An exposed tryptophan on a helix of the target, a bacterial heme-binding protein, marks the site engaged by this 90-residue helical minibinder. All structures and outcomes here are computed, not measured, and real binding may differ.

Target sequence: MLELHSLGLEEAMQAIAAGEAAAARLGLPMAFAVADVSAELIAATRMDGGHPRLLRHSIRKAYTSATMCRNTLWFRRDLEDRLGNLEQWGDPELTTLPGGLVVRSDRGFVGAVGASGGGDKDEEVAHIMVRAMGFEPLIDPRGPAGPES

Starting binder sequence: KKKKKIKKILKINIKIFIAYYKYYLKYNKSSSGLSKALRLFRYTMREAFYLLDKAKEDEDEELLEEIEEIIKKLMEIHQDLKKLEKNINE

Predicted structure:
């Protein structure tokens, strides 16, 4: 029997608040998104001064990480290494832009976050978002499998 | 031993997923059935990537080739599920 736990609105708003604070410390307008265990959007925000595309990118990053159960940087590397190219997946909402992170608890996969507008700092900000929800970000794709769902 | 067990579990999950998908198409075309199929797909994809990472770590080329084929199959199923999701929402 498959039983799934998921991020909710409270966790999503905590993550977004932390992302916005980190972006303010960087002096960069950013956008953020949080997706649930079914890869459905819970919340997304764009800071004033951020280009509208940043919101769309963050939504796609959260969607991709939730759908693939894989950080977007790792998904990009998988494609470059052996799995081909993004167009083969036939889903225009997928992205390989870094800044999408899987969120896991001790009970398994619970959702994902996305952050955009920080350049090479996008993953750093997304790590902060995950920690603000009370979870530890995955940092090594070759680590052990998560807990069984 | 663990690699064989994980590989066997993944093949079973793919077979179960295909059975739920075919059941959805034939007898119960509901958003609830599609949601269940999509959740099972995501779980199966997670296990596939775990095994891919393990095969890379162990430098097991035979397992890498097998897992690549499984992921390509899952990619095809993903495309089918997204088309079905679009049709339901129209």
């Amino acid at each position: 029997m498959l039983e799934l736990h998921s991020l909710g609105l409270e966790e999503a708003m905590q993550a977004i608040a932390a992302g916005e604070a980190a972006a303010a410390r960087l002096g960069l307008p950013m956008a953020f998104a949080v997706a649930d265990v079914s890869a459905e959007l819970i919340a997304a925000t764009r800071m004033d001064g951020g280009h509208p595309r940043l919101l769309r990118h963050s939504i796609r990053k959260a969607y991709t990480s939730a759908t693939m159960c894989r950080n977007t940087l790792w998904f990009r590397r998988d494609l470059e290494d052996r799995l081909g190219n993004l167009e083969q997946w036939g889903d225009p909402e997928l992205t390989t832009l870094p800044g999408g992170l899987v969120v896991r608890s001790d009970r398994g996969f619970v959702g994902a976050v996305g952050a955009s507008g920080g350049g090479d700092k996008d993953e750093e900000v997304a790590h902060i978002m995950v920690r603000a929800m009370g979870f530890e970000p995955l940092i090594d794709p070759r680590g052990p499998a998560g807990p069984e769902s | 031993k663990k690699k064989k067990k994980i590989k066997k579990i993944l093949k079973i999950n793919i077979k179960i997923f295909i059975a739920y998908y075919k059941y959805y198409l034939k007898y119960n075309k509901s958003s609830s059935g599609l949601s269940k199929a999509l959740r099972l797909f995501r779980y199966t994809m997670r296990e596939a990537f775990y095994l891919l990472d393990k095969a890379k770590e162990d430098e097991d080329e035979e397992l890498l080739e097998e897992i690549e084929e499984i992921i390509k199959k899952l990619m095809e199923i993903h495309q089918d599920l997204k088309k079905l999701e679009k049709n339901i929402n129209e």

Around that tryptophan, Trp89, the target presents nonpolar Met68 and Leu83 alongside charged Arg70, Asp78, Arg82 and Asp91. The binder faces them with its second and third helices. All substitutions are in the binder, and each trial builds on the best design so far.

## Trial 1

Leu38Phe + Leu64Gln alters two leucines: Leu38 has no stable target contact, while Leu64 lies against target Arg82. The variant is predicted to perform far better than the starting design, and both substitutions are carried forward. Phe38 makes no lasting contact either, and Gln64 only grazes target Asp81 and Arg82. Binder Phe49 now reaches target Phe75, but the contacts do not readily explain so large a gain.

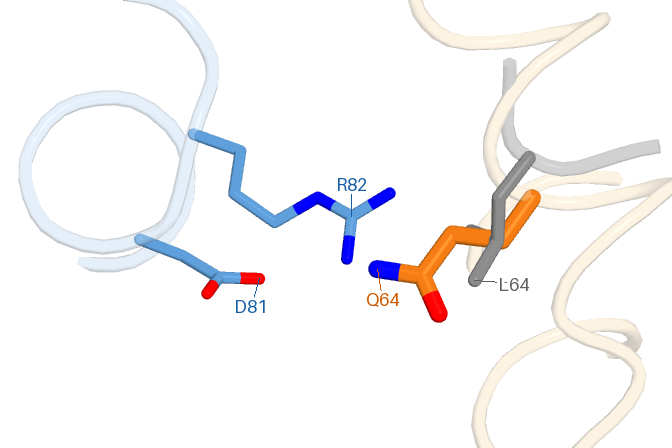
Leu64Gln beside target Asp81 and Arg82, with the old side chain gray, the new one orange and target residues blue. Here and below, any dashes link polar atoms that lie close in one sampled model; the text goes by what most predictions agree on, which may be fewer bonds.

## Trial 2

Phe49Tyr + Gln79Leu replaces a ring resting on target Arg70, Phe75, Asp78 and Leu83, and an amide hydrogen-bonded to the target's Gln88 backbone. The variant is expected to bind much more weakly than the best design so far. Tyr49 hydrogen-bonds to Asp78 but loses Phe75, and Leu79 cannot form the backbone bond. Either loss could be responsible.

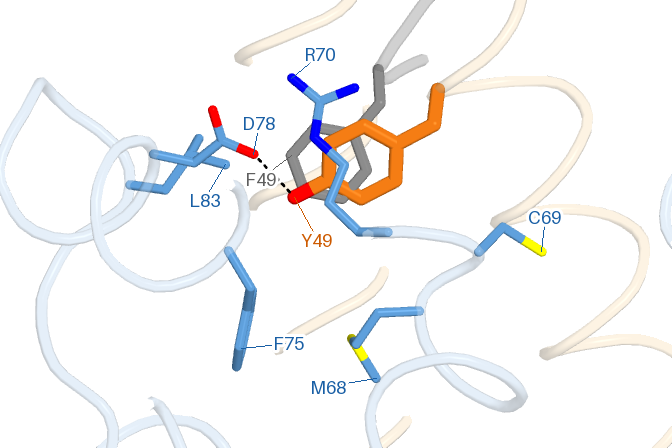
Phe49Tyr among target Arg70, Phe75, Asp78 and Leu83.

## Trial 3

Arg42Ser + Phe49Tyr pairs the same tyrosine with a change to Arg42, which hydrogen-bonds to the target's Val37 backbone and touches Ser38 and Thr67. So edited, the binder is expected to bind far less strongly. Ser42 has only a bond to the Thr67 backbone, and Tyr49 loses target Phe75 and Leu83. The hydroxyl may draw the ring away from these nonpolar neighbors.

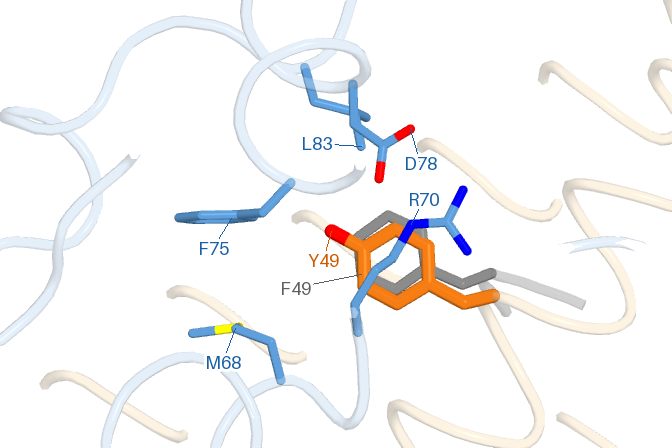
Phe49Tyr near target Met68, Phe75 and Leu83.

## Trial 4

Glu61Lys + Glu68Asp changes two helix 3 glutamates that form salt bridges with target Arg82. Predicted affinity is greatly diminished. Shorter Asp68 keeps its bridge, whereas Lys61 loses contact with the target. Reversing a charge near the arginine is the likelier cause, though the effects are not separated.

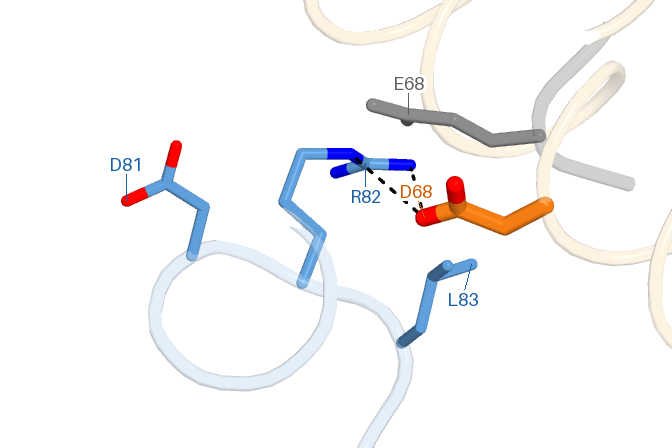
Glu68Asp beside target Asp81, Arg82 and Leu83.

## Trial 5

Glu68Val + Met75Phe replaces an acid paired with target Arg82 and a methionine lying on target Gln88 and Trp89. In the model, the variant performs far worse than the best design so far. Val68 cannot form the salt bridge, and the binder shifts, its new phenylalanine meeting target Met68, Trp89, Asp91 and Leu94. The ring may be too bulky for the original pose.

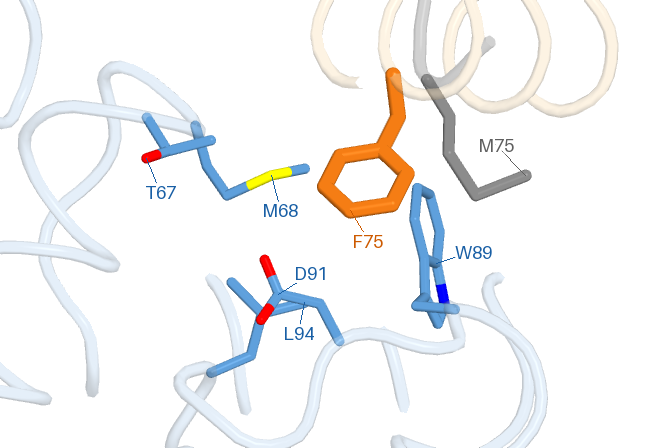
Met75Phe near target Met68, Trp89 and Leu94, with the old binder laid onto the new pose.

## Trial 6

In Asp53Glu + His78Asn, the original aspartate pairs with target Arg70 and touches Pro141, while the histidine rests on target Trp89 and hydrogen-bonds to Asp91. The variant is predicted to show much weaker binding. Glu53 bridges to both Arg70 and Arg142 of the target, but Asn78 leaves Trp89 and scarcely reaches Asp91. Losing a ring against the tryptophan plausibly outweighs the added salt bridge.

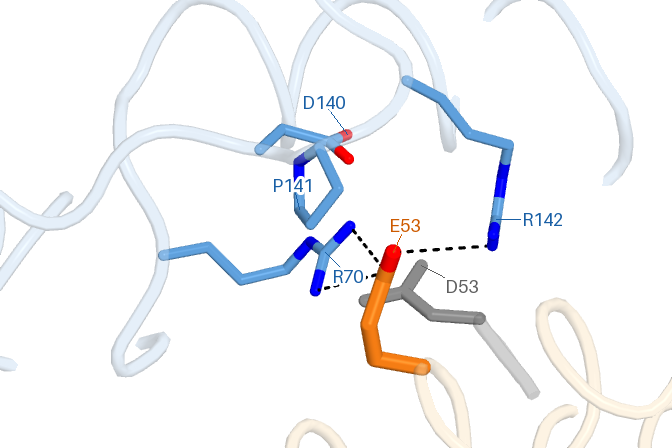
Asp53Glu with target Arg70, Pro141 and Arg142.

## Trial 7

Arg39His + Arg42Lys exchanges the arginines that contact target Leu4 and the Val37 backbone, respectively. With these changes, the binder is predicted to hold the target far less tightly. His39 keeps Leu4 and adds target Leu2. Lys42 stays against target Ser38 and Thr67 without the backbone bond, suggesting that an amine poorly replaces the broad guanidinium group.

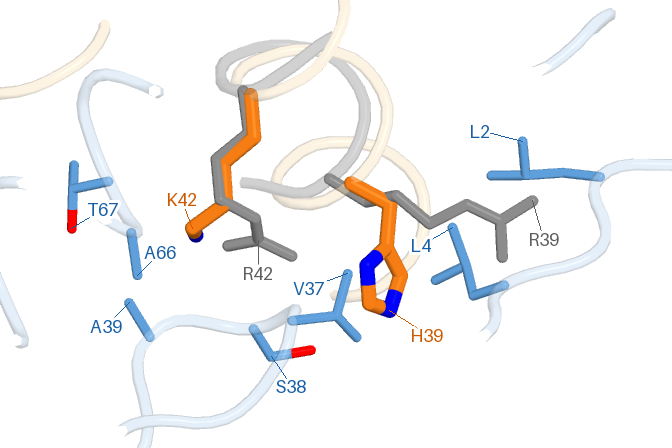
Arg39His + Arg42Lys near target Leu2, Leu4, Val37 and Thr67.

## Trial 8

Arg42Lys + Gln79Lys places lysines at positions that hydrogen-bond to the target backbone, at Val37 and Gln88. Computed affinity falls sharply. Lys42 touches only target Thr67, and Lys79 moves from target Trp89 to Gly90. Both backbone bonds disappear, which probably loosens the fit.

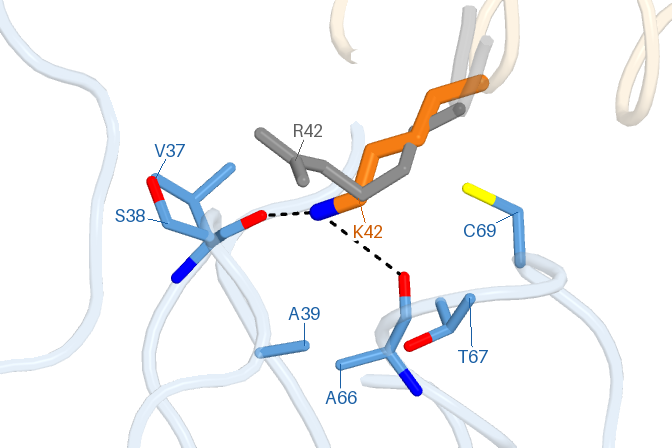
Arg42Lys near target Val37, Ser38 and Thr67.

## Trial 9

Arg46Val + Gln79Trp alters an arginine lying on target Cys69 and the glutamine bonded to target Gln88. Against the target, the variant is predicted to fare far worse than the best design so far. Val46 keeps Cys69, but Trp79 trades the backbone bond and target Trp89 for Gly90, Asp91 and Pro92. Binder Met45 also leaves Trp89, so poorer coverage of that ring may contribute.

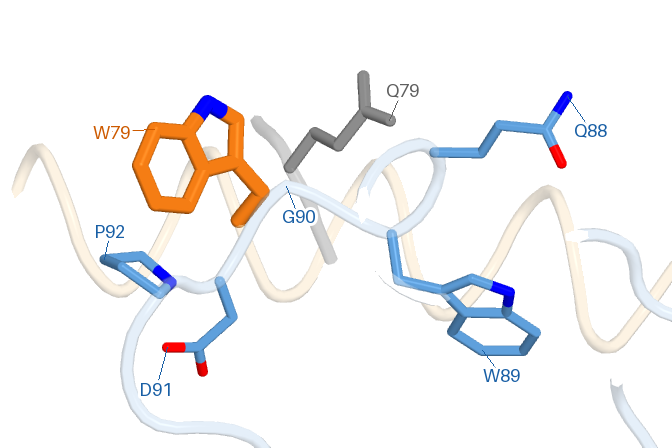
Gln79Trp along target Gln88 to Pro92.

## Trial 10

Glu57Ser + Lys82His replaces a glutamate paired with target Arg142 and a lysine that bonds to target Tyr63 and pairs with Asp91. The variant is expected to show much weaker binding. Ser57 makes no stable contact, and His82 hydrogen-bonds to Asp91 but misses Tyr63. Shorter and mostly uncharged, histidine probably cannot serve both partners as lysine does.

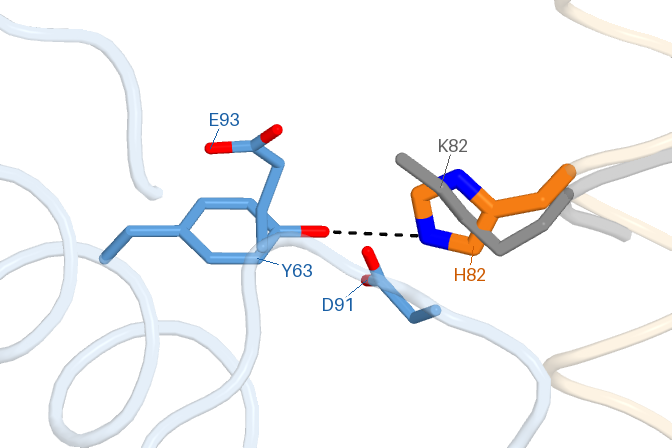
Lys82His with target Tyr63 and Asp91.

## Trial 11

Phe49Tyr + Leu52Arg changes the ring beside target Phe75 and Leu83, and a leucine that just brushes target Asp78. The edited binder is expected to bind much less strongly. Arg52 forms salt bridges with target Asp78 and Asp81, yet Tyr49 again loses Phe75 and Leu83. Tyr49 also gives up Phe75 in trials 2 and 3, pointing to the hydroxyl as a shared liability.

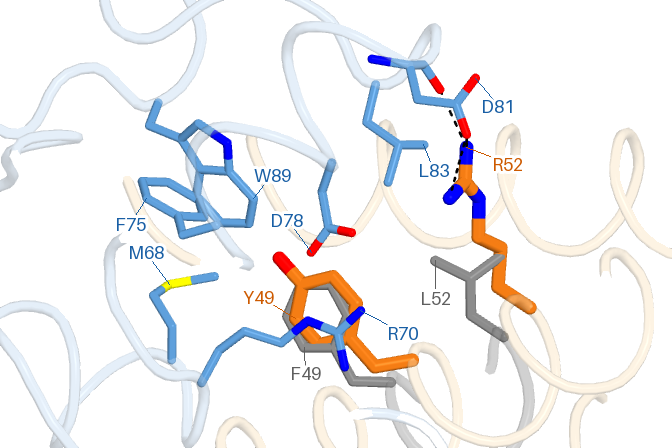
Phe49Tyr + Leu52Arg near target Phe75, Asp78, Asp81 and Leu83.

## Trial 12

Arg39Trp + Met75Gln replaces residues resting on target Leu4 and on target Gln88 and Trp89, respectively. Predicted affinity is about level with the best design so far, and neither change is kept. Trp39 adds target Leu2, while Gln75 preserves the methionine's contacts. A flexible, unbranched chain of similar length seems sufficient at 75.

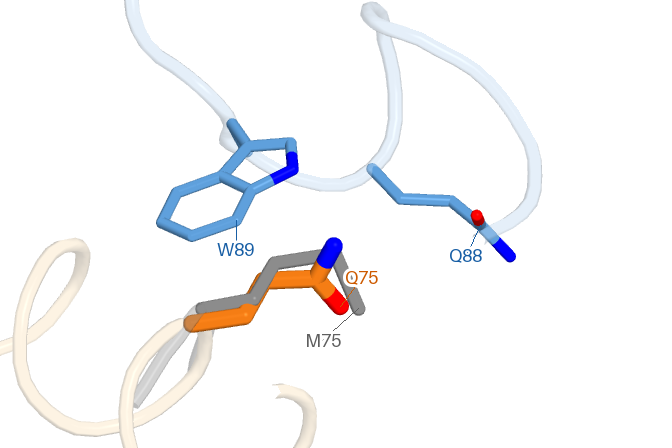
Met75Gln against target Gln88 and Trp89.

## Trial 13

Phe49Trp + His78Phe changes the ring beside target Phe75 and the histidine that contacts target Trp89 and Asp91. The variant is predicted to outperform the best design so far, and both substitutions are carried forward. Trp49 keeps all the phenylalanine's contacts and hydrogen-bonds to the target's Met68 backbone. Phe78 gives up the hydrogen bond to Asp91 but spreads across target Thr67, Met68, Trp89 and Asp91. Fuller aromatic packing probably helps, though neither change is tested alone.

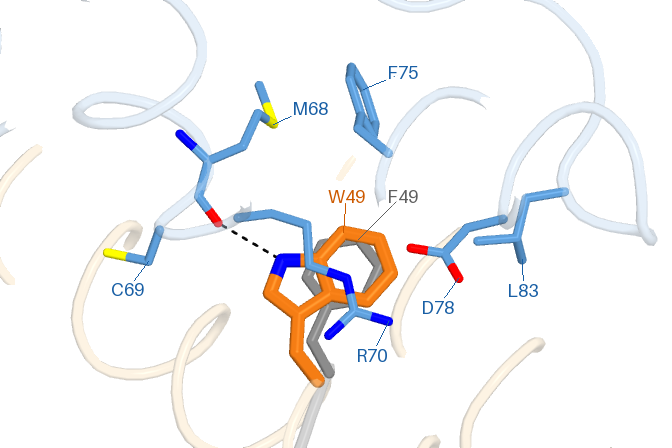
Phe49Trp among target Met68, Arg70, Phe75 and Leu83.

## Trial 14

Arg42Lys + Glu65Asp alters the arginine against target Val37, Ser38 and Thr67, and a glutamate that skims target Arg82. Binding is expected to be far weaker than for the best design so far. Lys42 bonds to the target backbone at Val37 and Ala66 but leaves Ser38 and Thr67. Asp65 pairs with Arg82 as binder Glu61 loses its bridge. Backbone bonding alone apparently does not replace the arginine's fit.

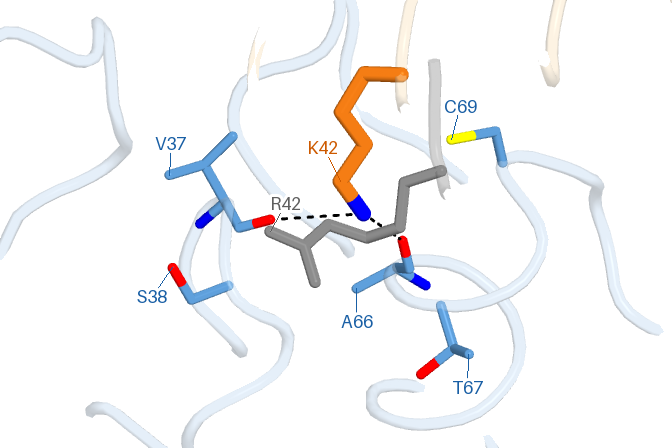
Arg42Lys near target Val37, Ala66 and Thr67.

## Trial 15

Arg42Lys + Arg46Met repeats that lysine and replaces the arginine lying on target Cys69 and Phe109. This binder is predicted to bind less strongly. Met46 keeps both contacts, but Lys42 moves to target Ala66, Cys69 and Phe109. The pose shifts, and binder Phe41 and Met45 lose target Trp89, a likely source of the decline.

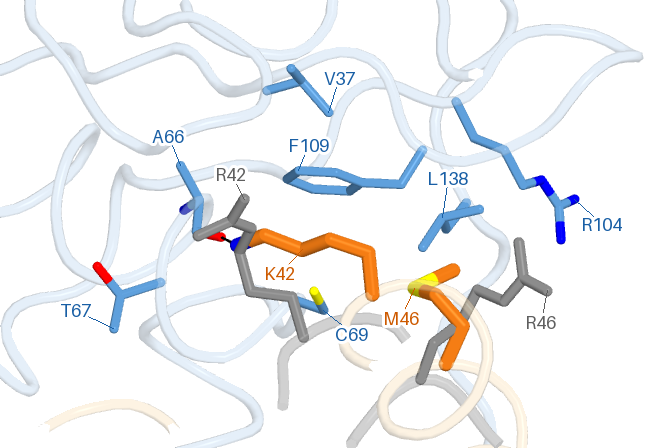
Arg42Lys + Arg46Met near target Ala66, Cys69 and Phe109.

## Trial 16

Arg46Met + Glu57Met changes the same neighbor of target Cys69 and Phe109, plus a glutamate that now has no stable target contact. Modelled affinity is roughly retained, and the variant is not adopted. Met46 touches only Cys69, and Met57 makes no lasting contact. Position 46 thus seems not to need its charge, which implicates Lys42 in the previous trial.

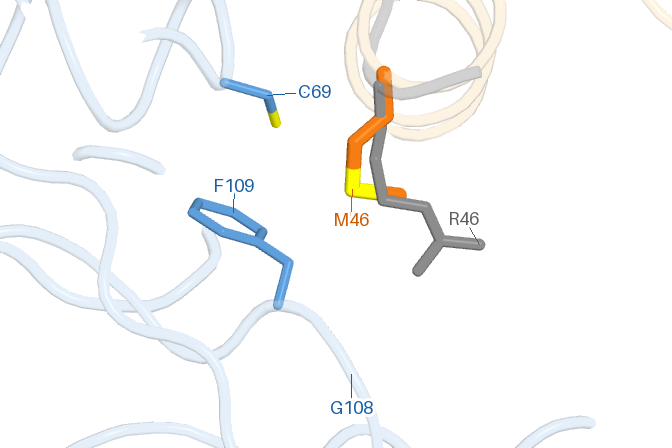
Arg46Met beside target Cys69 and Phe109.

## Trial 17

Lys1Ser + Lys72Phe replaces a terminal lysine without target contacts and one that barely reaches target Arg82. The variant is computed to perform on par with the best design so far, which stays unchanged. Ser1 remains uninvolved, and Phe72 settles on target Leu83. This contact, probably peripheral, appears to add little.

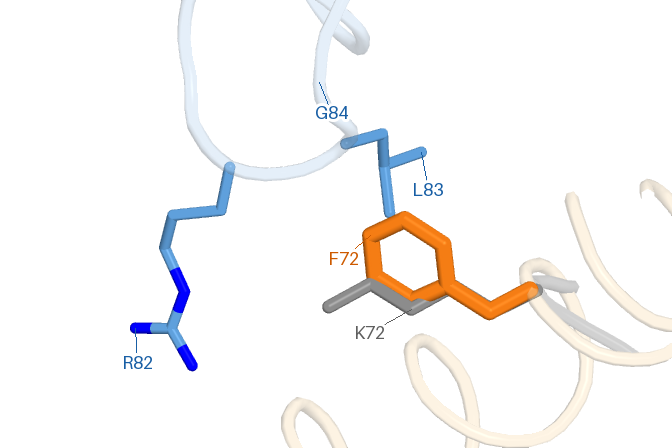
Lys72Phe beside target Arg82 and Leu83.

## Trial 18

Leu52Ala + Asp53Ser shortens the leucine near target Asp78 and the aspartate paired with target Arg70. The variant is predicted to bind far more weakly. Neither new residue holds a target contact, the binder shifts, and its Lys56 loses a salt bridge to Asp78. Removing the partner of Arg70 probably unsettles this charged region.

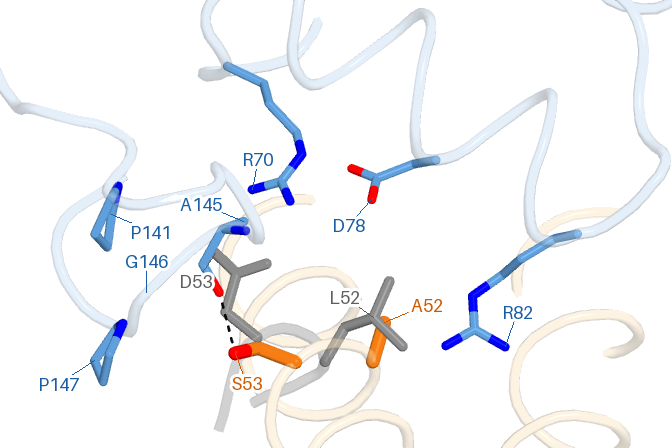
Leu52Ala + Asp53Ser near target Arg70, Asp78 and Pro141.

## Trial 19

Arg42His + Gln79Tyr puts rings in place of the residues bonded to the target backbone at Val37 and Gln88. The binder is then expected to bind much less strongly. His42 bonds to the backbone at target Val37 and Ala66, and Tyr79 to that of Trp89. However, the pose shifts and binder Phe41 and Met45 leave Trp89, so the new bonds may come at the cost of packing.

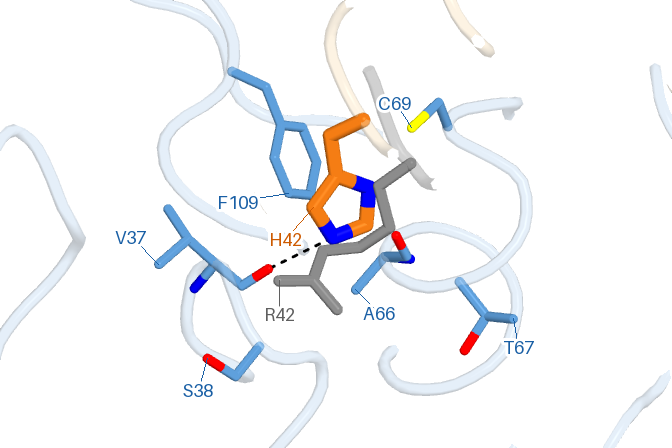
Arg42His near target Val37, Ala66, Cys69 and Phe109.

## The final design

The best design overall is that of trial 13, carrying Leu38Phe + Phe49Trp + Leu64Gln + His78Phe. It is predicted to bind far better than the starting design, with a confidently modelled interface.

Final binder sequence: KKKKKIKKILKINIKIFIAYYKYYLKYNKSSSGLSKAFRLFRYTMREAWYLLDKAKEDEDEELQEEIEEIIKKLMEIFQDLKKLEKNINE

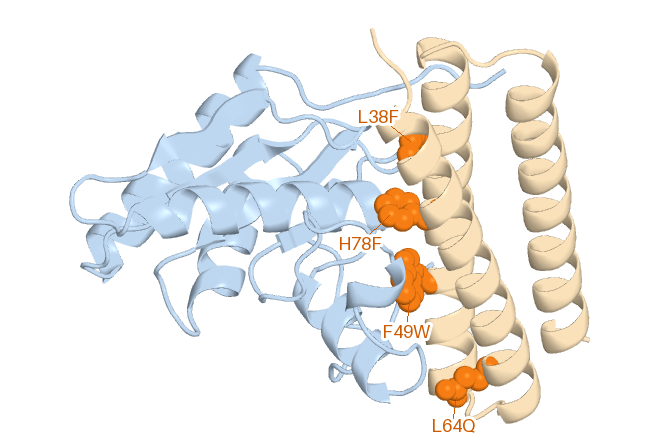
The final complex, with the target pale blue, the binder pale orange and side chains that differ from the start as orange spheres.

## What the target wants

The predictions favor enclosing target Trp89 with nonpolar side chains, here binder Phe41, Met45, Ile71, Met75 and Phe78. At binder position 49 they favor a large aromatic that retains target Phe75 and Leu83, with tryptophan also bonding to the backbone.

Around this core, the favored binder residues are Arg42 and Gln79 for backbone hydrogen bonds, Asp53 opposite target Arg70, Glu61 and Glu68 opposite target Arg82, and Lys82 between target Tyr63 and Asp91. Binder positions 39, 46, 57 and 72 appear more tolerant, and 75 accepts glutamine.

Because substitutions come in pairs, individual roles remain inferred. With that caveat, the predictions argue against tyrosine at 49, phenylalanine at 75, asparagine at 78, replacing Arg42 or Gln79, and removing the charges that face target Arg70, Arg82 and Asp91.